# Designing a minibinder against Mediator subunit 31

The surface this binder covers is mostly helical, with a stretch of aromatic side chains, charged residues around its edges and a loop at the N-terminus. It belongs to Mediator of RNA polymerase II transcription subunit 31, from Bilateria. All structures and effects described here come from computation, not from experiment.

The target sequence is: MMAGKVLPETEEQNKIRFQVELEFVQCLANPNYIHFLAQRGYLKEQTFVNYLRYLQYWREPEYARYLKYPMCLHFLELLQHEHFRRECVSAQVSNH

The starting binder, 86 residues long, is: NKIIKFLFELLKKYDDEIIFRFFISLLAAISLKEFGEEYGDEGAKEIGKRYFRLAKKYLKEIYEEIKDLDDEDKDVIKALYKFVKN

In silico complex, binder last:
């Protein structure tokens, strides 16, 4: 991590990021979006995979209570495994 | 694609949290926009727009610390900032 030369977010910016990430993590409950991500190569991008690892904070009770679609946490867990990420691509090919 | 490759190398070179946040916000924005357009999902497009606003904020922060970057990286960041700001 960068040395603490810059505050990364104000309190308001942190709240905005929280709200956006709440919406995003729940998009992972949509299998069409997961297949799209696999099809377009996002699940091969290490930075995107690192973000998915970062989003696991939504599994903590104080965050999970806000989820309308808690099934997203199941997909988030599966997405941590390279085998699953590869299967999402294969499922797309099988539908041809 | 050129921008994605540049950002991947930039993050690898500097290992900086703000660069990471910019890059991931941009990836999320693009993926949601493209998905929403292909699938007719207005909700996804709206989330994508919110991520793009985050990406612009992080890019501004990168620009404010531009002195820490190599000259060639500075040129690309300046161009991105100018393009996004307009």
């Amino acid at each position: 991590m960068m040395a603490g030369k810059v505050l990364p977010e104000t309190e308001e910016q942190n709240k905005i990021r929280f709200q956006v990430e709440l919406e995003f993590v729940q998009c992972l409950a949509n299998p069409n979006y997961i297949h799209f991500l696999a099809q377009r190569g996002y699940l091969k991008e290490q930075t995107f995979v690192n973000y998915l690892r970062y989003l696991q904070y939504w599994r903590e009770p104080e965050y999970a209570r806000y989820l309308k679609y808690p099934m997203c946490l199941h997909f988030l867990e599966l997405l941590q495994h390279e085998h699953f990420r590869r299967e999402c691509v294969s499922a797309q090919v099988s539908n041809h | 694609n050129k921008i994605i490759k540049f950002l991947f190398e930039l993050l690898k070179k500097y290992d900086d949290e703000i660069i990471f946040r910019f890059f991931i916000s941009l990836l999320a924005a693009i993926s949601l926009k493209e998905f929403g357009e292909e699938y007719g999902d207005e909700g996804a497009k709206e989330i994508g727009k919110r991520y793009f606003r985050l990406a612009k904020k992080y890019l501004k922060e990168i620009y404010e610390e531009i002195k820490d970057l190599d000259d060639e990286d500075k040129d690309v960041i300046k161009a991105l900032y100018k393009f996004v700001k307009n």

The binder's second helix supplies much of the starting interface, flanked by its first and third. Each variant is built on the baseline, the best design up to that point, and compared with it.

## The second helix and the aromatic surface

After D16N/I24F, how well does the binder bind? Probably far less well than before. The binder's I24 rests against target F48 and Y51, and phenylalanine keeps both while also reaching target F24. However, binder L27 loses target F48, and the new N16 lets go of target M2. The ring may crowd its neighbours, though the two substitutions are not separated here.

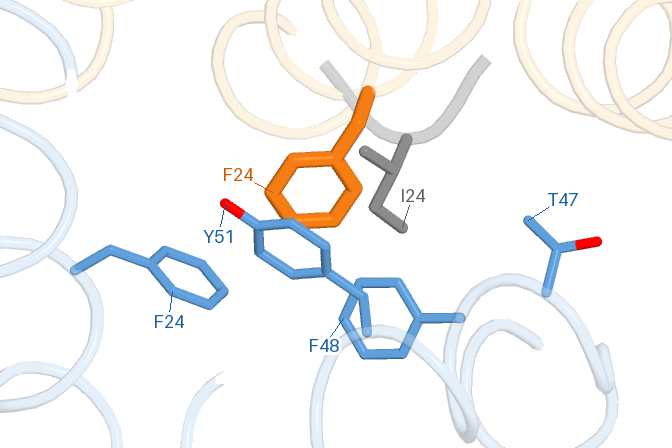
I24F is shown with target F24, T47, F48 and Y51, with the old side chain in gray, the new one in orange and target residues in blue. Each close-up shows one of several predicted models, with close polar atoms joined by dashes; only those that persist from model to model count as bonds in the text.

How does predicted binding shift, if at all, with L27F/E34R? It drops sharply. Binder L27 lies against target Y42 and F48, whereas phenylalanine keeps only Y42. Binder E34 forms a salt bridge with target R40 and leans on target F36, but arginine forfeits the bridge and only grazes the ring. Putting a positive charge near R40 is a plausible liability, and the lost packing may add to it.

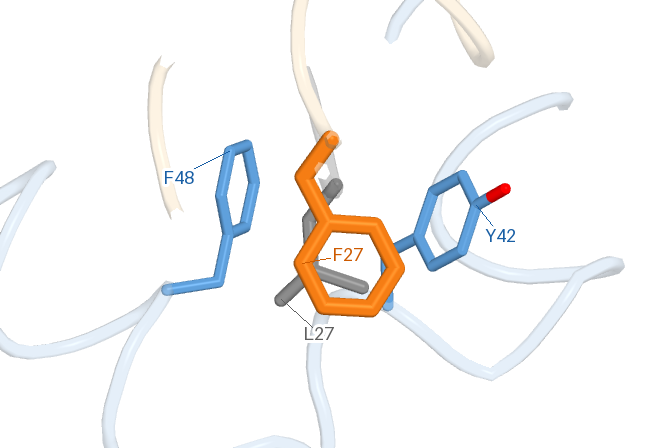
L27F is shown with target Y42 and F48.

Should L32I bind the target worse than the baseline? Yes, it is predicted to bind worse. The binder's leucine contacts target F24 and Y33, while isoleucine trades F24 for C27 and the binder settles in a different position. Both side chains are hydrophobic and equal in size, so shape is the likely issue: isoleucine branches right beside the backbone.

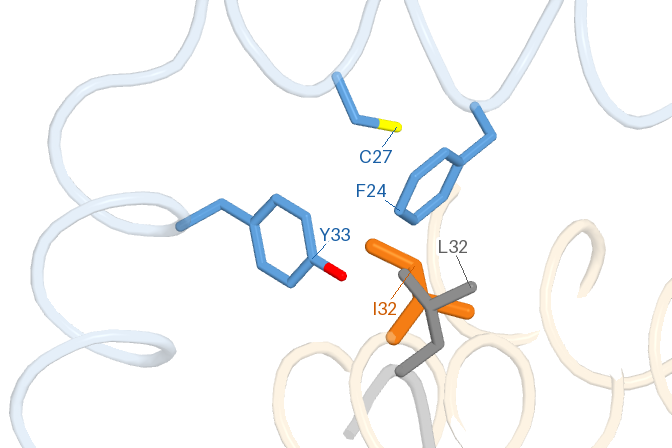
L32I is shown with target F24, C27 and Y33.

## Around T47 and the target's N-terminal region

Is L11V/D16N a downgrade from the baseline? Yes, the prediction is a downgrade. Binder L11, in the first helix, reaches target T47, and binder D16, in the following loop, meets target M2. Both contacts become marginal with the shorter valine and the neutral asparagine.

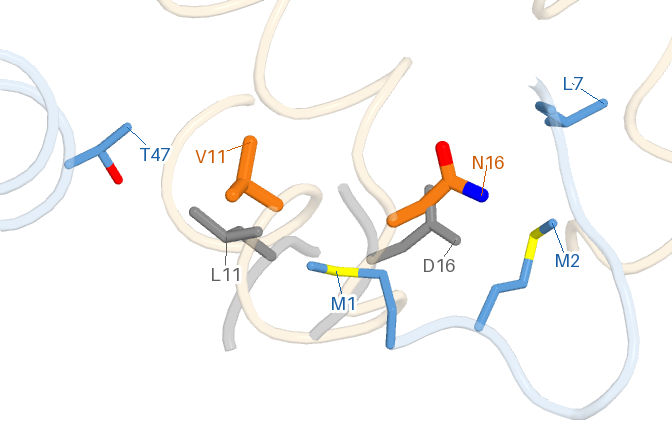
L11V and D16N are shown with target M1, M2, L7 and T47.

With L11V alone, how well does the binder bind? Probably less well than the baseline. Valine has no lasting contact with the target, which suggests that leucine's length is needed to reach target T47. This substitution is enough to cause a loss, so the previous result says little against D16N.

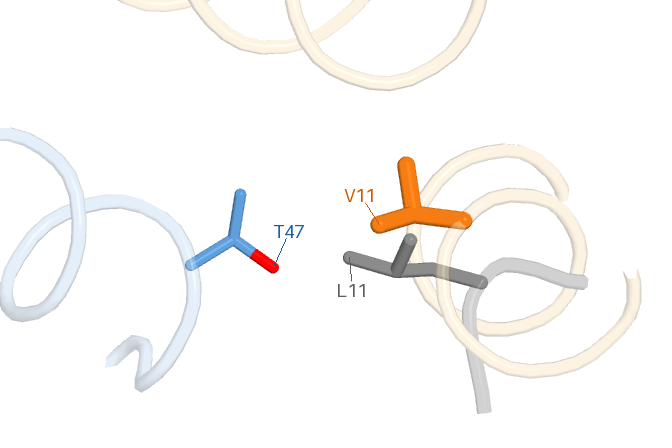
L11V is shown with target T47.

Which way does Y58V move predicted binding? It moves upward, and this variant becomes the baseline. The binder's Y58, in the third helix, only brushes target E9 and R17, and valine likewise only brushes target Q13.

The larger change is that the whole binder repositions. Its I4 and F8 now meet target Y42, and F8 also meets target E45, while binder F20, F23 and L27 give up contacts with target Y51, T47 and F48, respectively. Removing a bulky ring at the edge may allow a better overall fit.

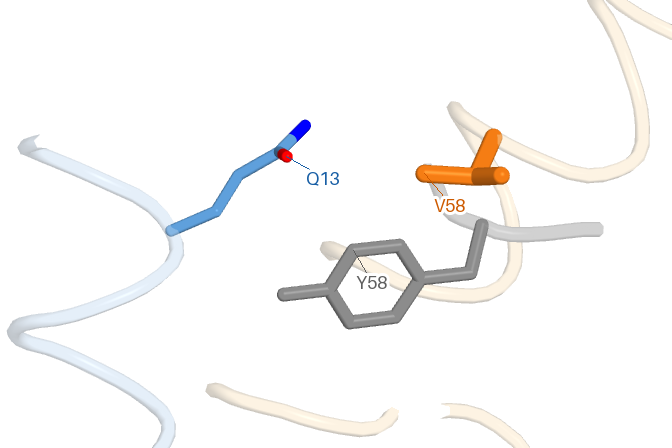
Y58V is shown with target Q13, with the old binder laid onto the new pose.

Should I18H/F20M be expected to bind worse than this baseline? No, it should bind better, and both substitutions are carried forward alongside Y58V. Binder I18 touches target V6 and P8, and histidine keeps only P8. Binder F20 has just a faint contact with target T47, and methionine has no steady partner. The contacts do not explain the gain, and neither substitution can be credited alone.

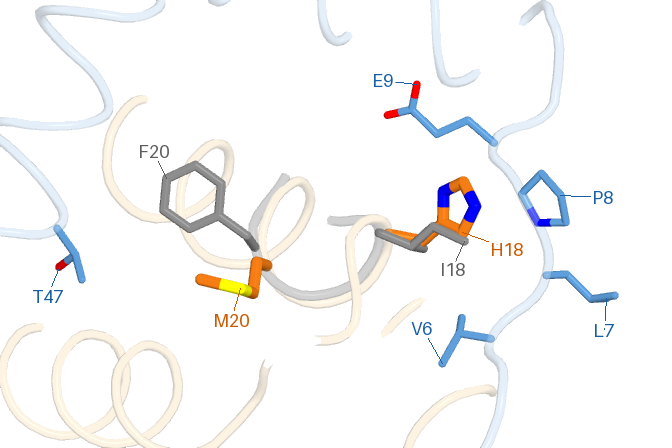
I18H and F20M are shown with target V6, L7, P8, E9 and T47.

## From Y42 across to R17 and R40

Does I19V/S31P count as a downgrade? Yes, a large one in the predictions. Binder S31 hydrogen-bonds to target Y33 and makes a backbone hydrogen bond with target Y42. Proline makes neither bond, although it contacts target F24 and Y42, and its ring tends to distort a helix. Meanwhile, shortening binder I19 keeps target V6 but loses M2. Proline is the stronger suspect on chemical grounds, but it is not tested alone.

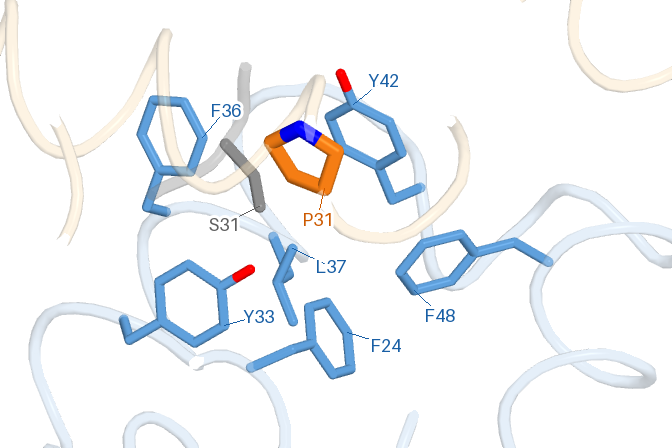
S31P is shown with target F24, Y33, F36, L37, Y42 and F48.

After F8M, how well does the binder hold the target? Probably less well than before. The binder's F8 sits against target Y42, E45 and F48, and methionine retains only E45. The nearby salt bridge from binder K12 to target E45 also disappears. A flexible chain seems a poor replacement for a flat ring among these aromatic residues.

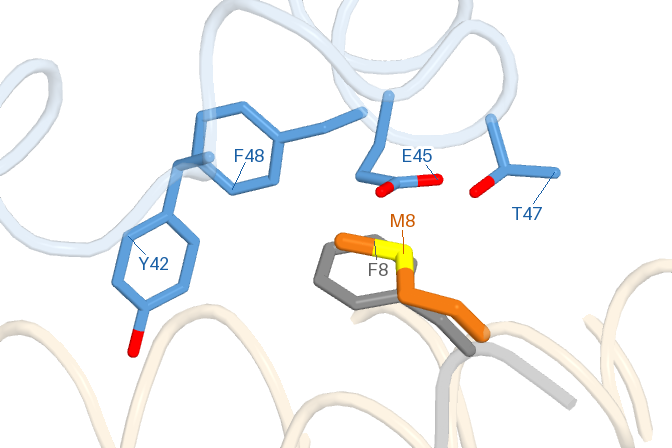
F8M is shown with target Y42, E45, T47 and F48.

What happens to predicted binding with S25V/I66V? It falls steeply. Binder S25 lies close against target R17, which valine hardly reaches despite being larger. Binder I66, in a loop, contacts target M2, and the shorter valine loses it. Binder A28 also parts from target Y51. A branched side chain at position 25 may disturb how the helix sits, though either substitution could be responsible.

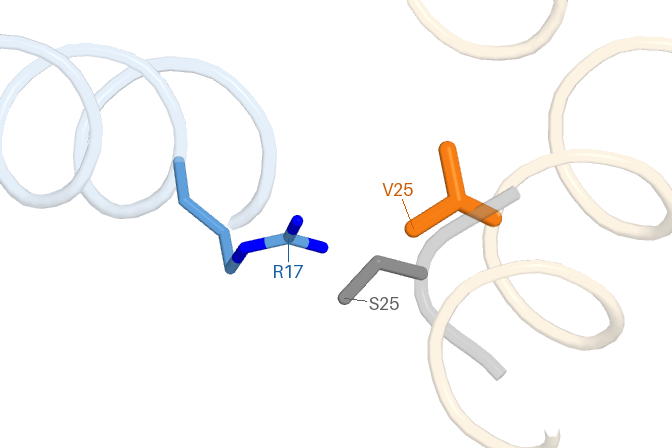
S25V is shown with target R17.

Should E38D bind worse than the baseline? No, it is predicted to bind about the same, and the baseline keeps E38. Aspartate is shorter than glutamate, yet it preserves the binder's salt bridge with target R40. The long, flexible arginine can presumably accommodate either acid.

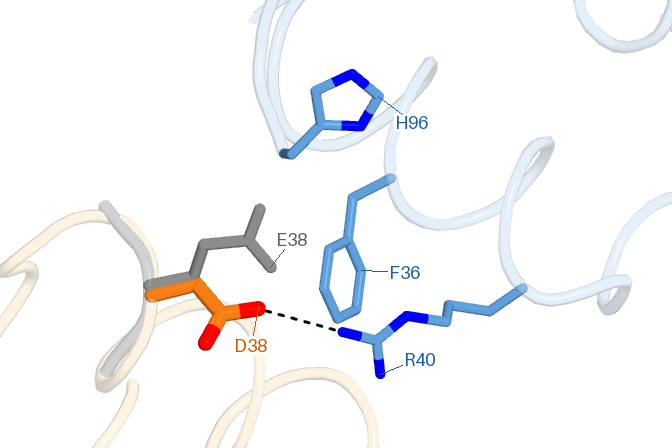
E38D is shown with target F36, R40 and H96.

## The F24 patch and the surrounding rim

Would A28Y/G43H be a step down from the baseline? Yes, a large predicted step down. The binder's small A28 sits against target Y51, and tyrosine extends to target V20 and F24 as well. But the binder moves, and its I24 loses target F48 while its S25 loses target R17. Binder G43 only skims target E23, and histidine finds no stable partner. The tyrosine may act as a wedge, although replacing glycine could also strain the binder's backbone.

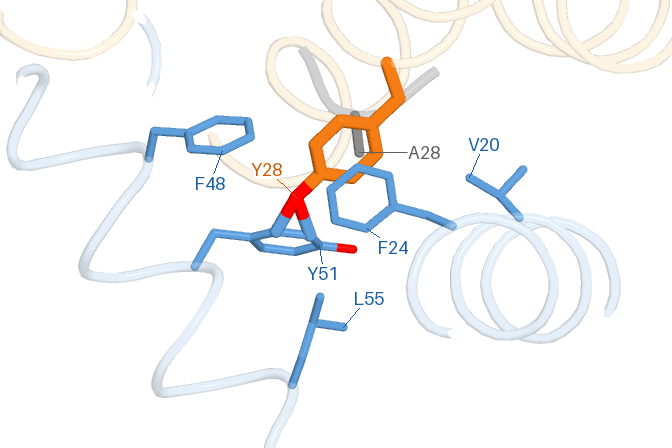
A28Y is shown with target V20, F24, F48, Y51 and L55.

How well does the binder bind after L32N? Probably far less well than before. In the current baseline, binder L32 nestles among target V20, E23, F24, C27 and Y33. Asparagine keeps only faint contact with C27 and Y33, and neighbouring binder S31 loses its backbone hydrogen bond with target Y42. A polar amide is costly to bury without hydrogen-bond partners, which probably makes it a poor match for this largely hydrophobic site.

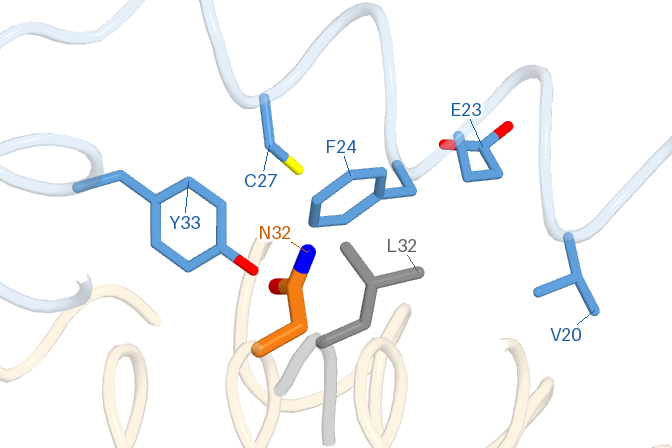
L32N is shown with target V20, E23, F24, C27 and Y33.

Does H18W/A44K shift predicted binding? It shifts downward. Binder H18 touches target P8, and tryptophan spreads over V6 and E9 too. Binder A44 makes a backbone hydrogen bond with target E23, which lysine replaces with a salt bridge while also reaching target C27.

These look like gains, but binder L32 loses target C27, and binder S31 loses its backbone bond with target Y42. Added contacts at the rim may come at the expense of the centre, though the pair does not reveal which substitution is to blame.

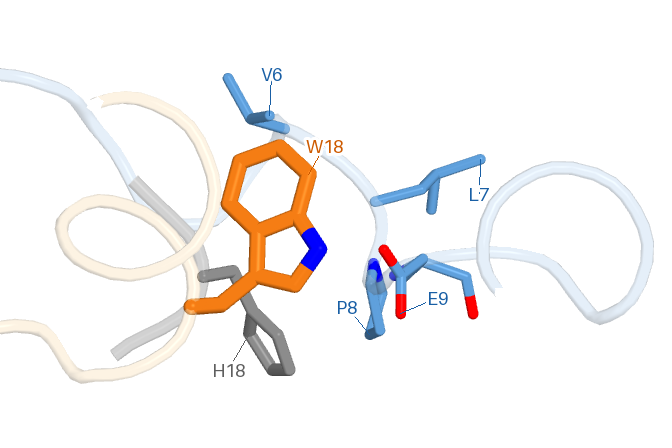
H18W is shown with target V6, L7, P8 and E9.

Should F8Y bind worse than the baseline? Yes, it is expected to be worse. Tyrosine adds only a hydroxyl to the binder's F8, yet the ring leaves target Y42 and F48, keeping E45 and picking up T47. As with methionine, the salt bridge between binder K12 and target E45 is lost. The site appears to favor phenylalanine's particular shape and nonpolar tip.

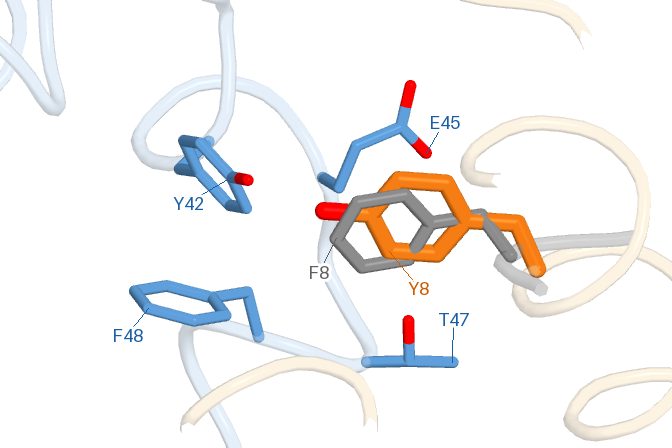
F8Y is shown with target Y42, E45, T47 and F48.

Should L11N/F35Y be considered a downgrade? Yes, it is modelled as one. At binder position 35, tyrosine keeps phenylalanine's contacts with target N32, Y33 and F36 and adds a hydrogen bond to target N30, although binder Y39 loses target N32. At position 11, asparagine loses leucine's contact with target T47. That echoes L11V and could account for the decline, leaving the value of F35Y unresolved.

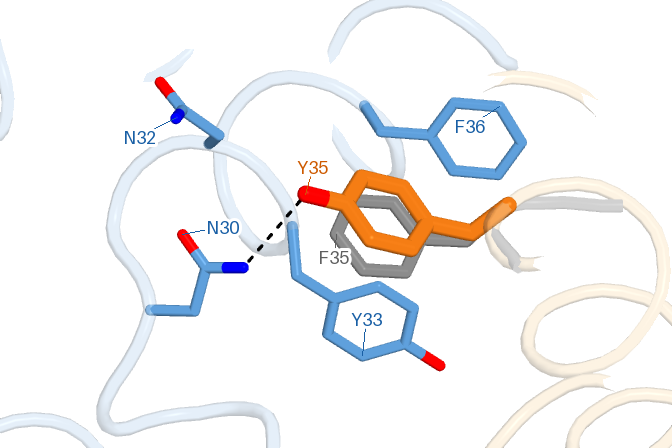
F35Y is shown with target N30, N32, Y33 and F36.

With I24H, how well does the binder bind? Probably far less well than the baseline. Binder I24 fits against target F48 and Y51. Histidine keeps Y51 and hydrogen-bonds to the backbone of target T47, but it loses F48 and the binder is displaced. The new bond apparently cannot repay the lost hydrophobic fit. Together with the earlier variant containing I24F, this suggests that an aliphatic side chain suits the position better than a ring.

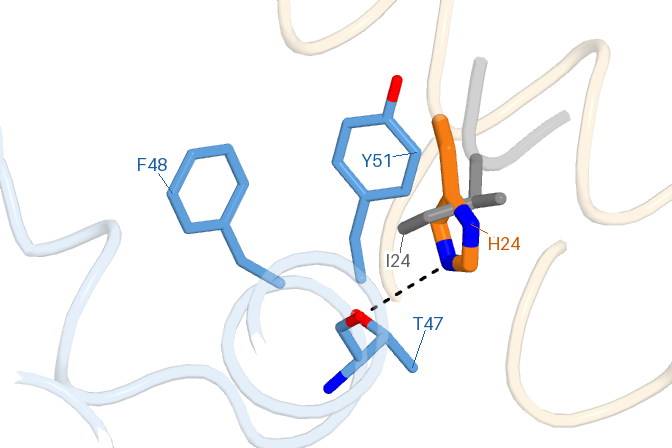
I24H is shown with target T47, F48 and Y51.

How does predicted binding respond to H18I/L32I? It declines sharply. Restoring isoleucine at binder position 18 keeps target P8 and adds E9. Isoleucine at position 32 keeps target F24, C27 and Y33 but loses leucine's contacts with V20 and E23, and the binder again changes position. L32I alone was unfavorable on the starting design, so it probably contributes here, perhaps compounded by the loss of histidine.

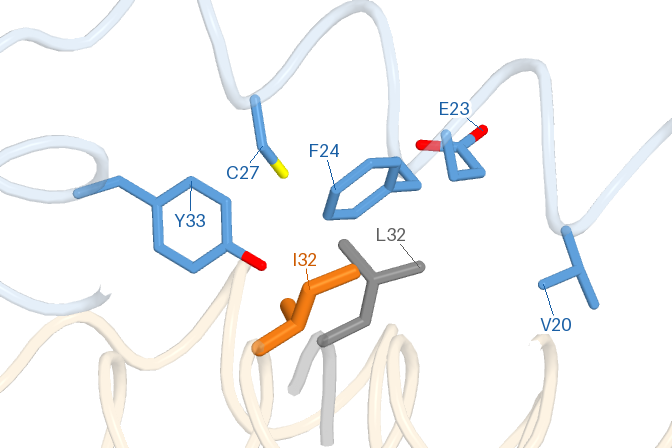
L32I is shown with target V20, E23, F24, C27 and Y33.

Should R21K bind worse than the baseline? No, its predicted binding is about the same, and the baseline keeps R21. Either binder side chain lies against target R17, placing two positive charges close together. The exchange preserves both the contact and the possible repulsion, so it does not show whether removing the charge would help.

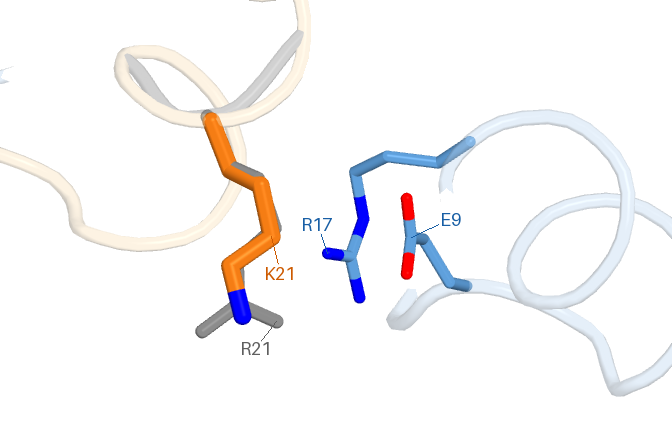
R21K is shown with target E9 and R17.

## What this target wants from a binder

The best design carries I18H/F20M/Y58V. It is predicted to bind far better than the starting binder, and its interface is modelled with confidence.

Its sequence is: NKIIKFLFELLKKYDDEHIMRFFISLLAAISLKEFGEEYGDEGAKEIGKRYFRLAKKVLKEIYEEIKDLDDEDKDVIKALYKFVKN

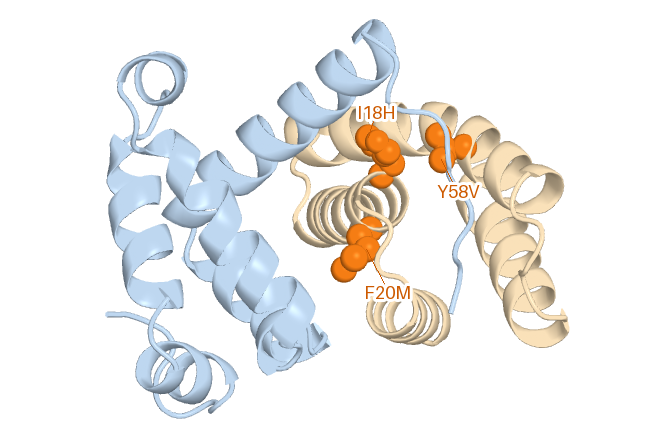
The whole final complex is shown with the target in pale blue, the binder in pale orange and the side chains that differ from the start as orange spheres.

The predictions favor closely fitting hydrophobic side chains at the heart of the interface. Single substitutions give the clearest support for binder leucine at 32 against target F24 and its neighbours, isoleucine at 24 against F48 and Y51, phenylalanine at 8 against Y42 and F48, and leucine at 11 reaching T47.

Paired substitutions suggest, less firmly, keeping the binder's S25 and A28 small, L27 against target Y42, and S31 available to hydrogen-bond with target Y33 and Y42. They also support an acid at binder position 34 facing target R40, while either acid serves at 38. In the final model, binder F35 covers target N32, Y33 and F36, and the third helix's I47, R50, Y51 and L54 line the target helix from Q13 to E23.

At the edges, the predictions favor valine over tyrosine at binder position 58, and H18 and M20 as a pair. They argue against polar replacements for the central hydrophobic residues, a shorter side chain at 11 and, more tentatively, proline or added bulk in the middle of the second helix. On this surface, an extra contact or hydrogen bond often fails to improve predicted binding when the surrounding fit is disturbed.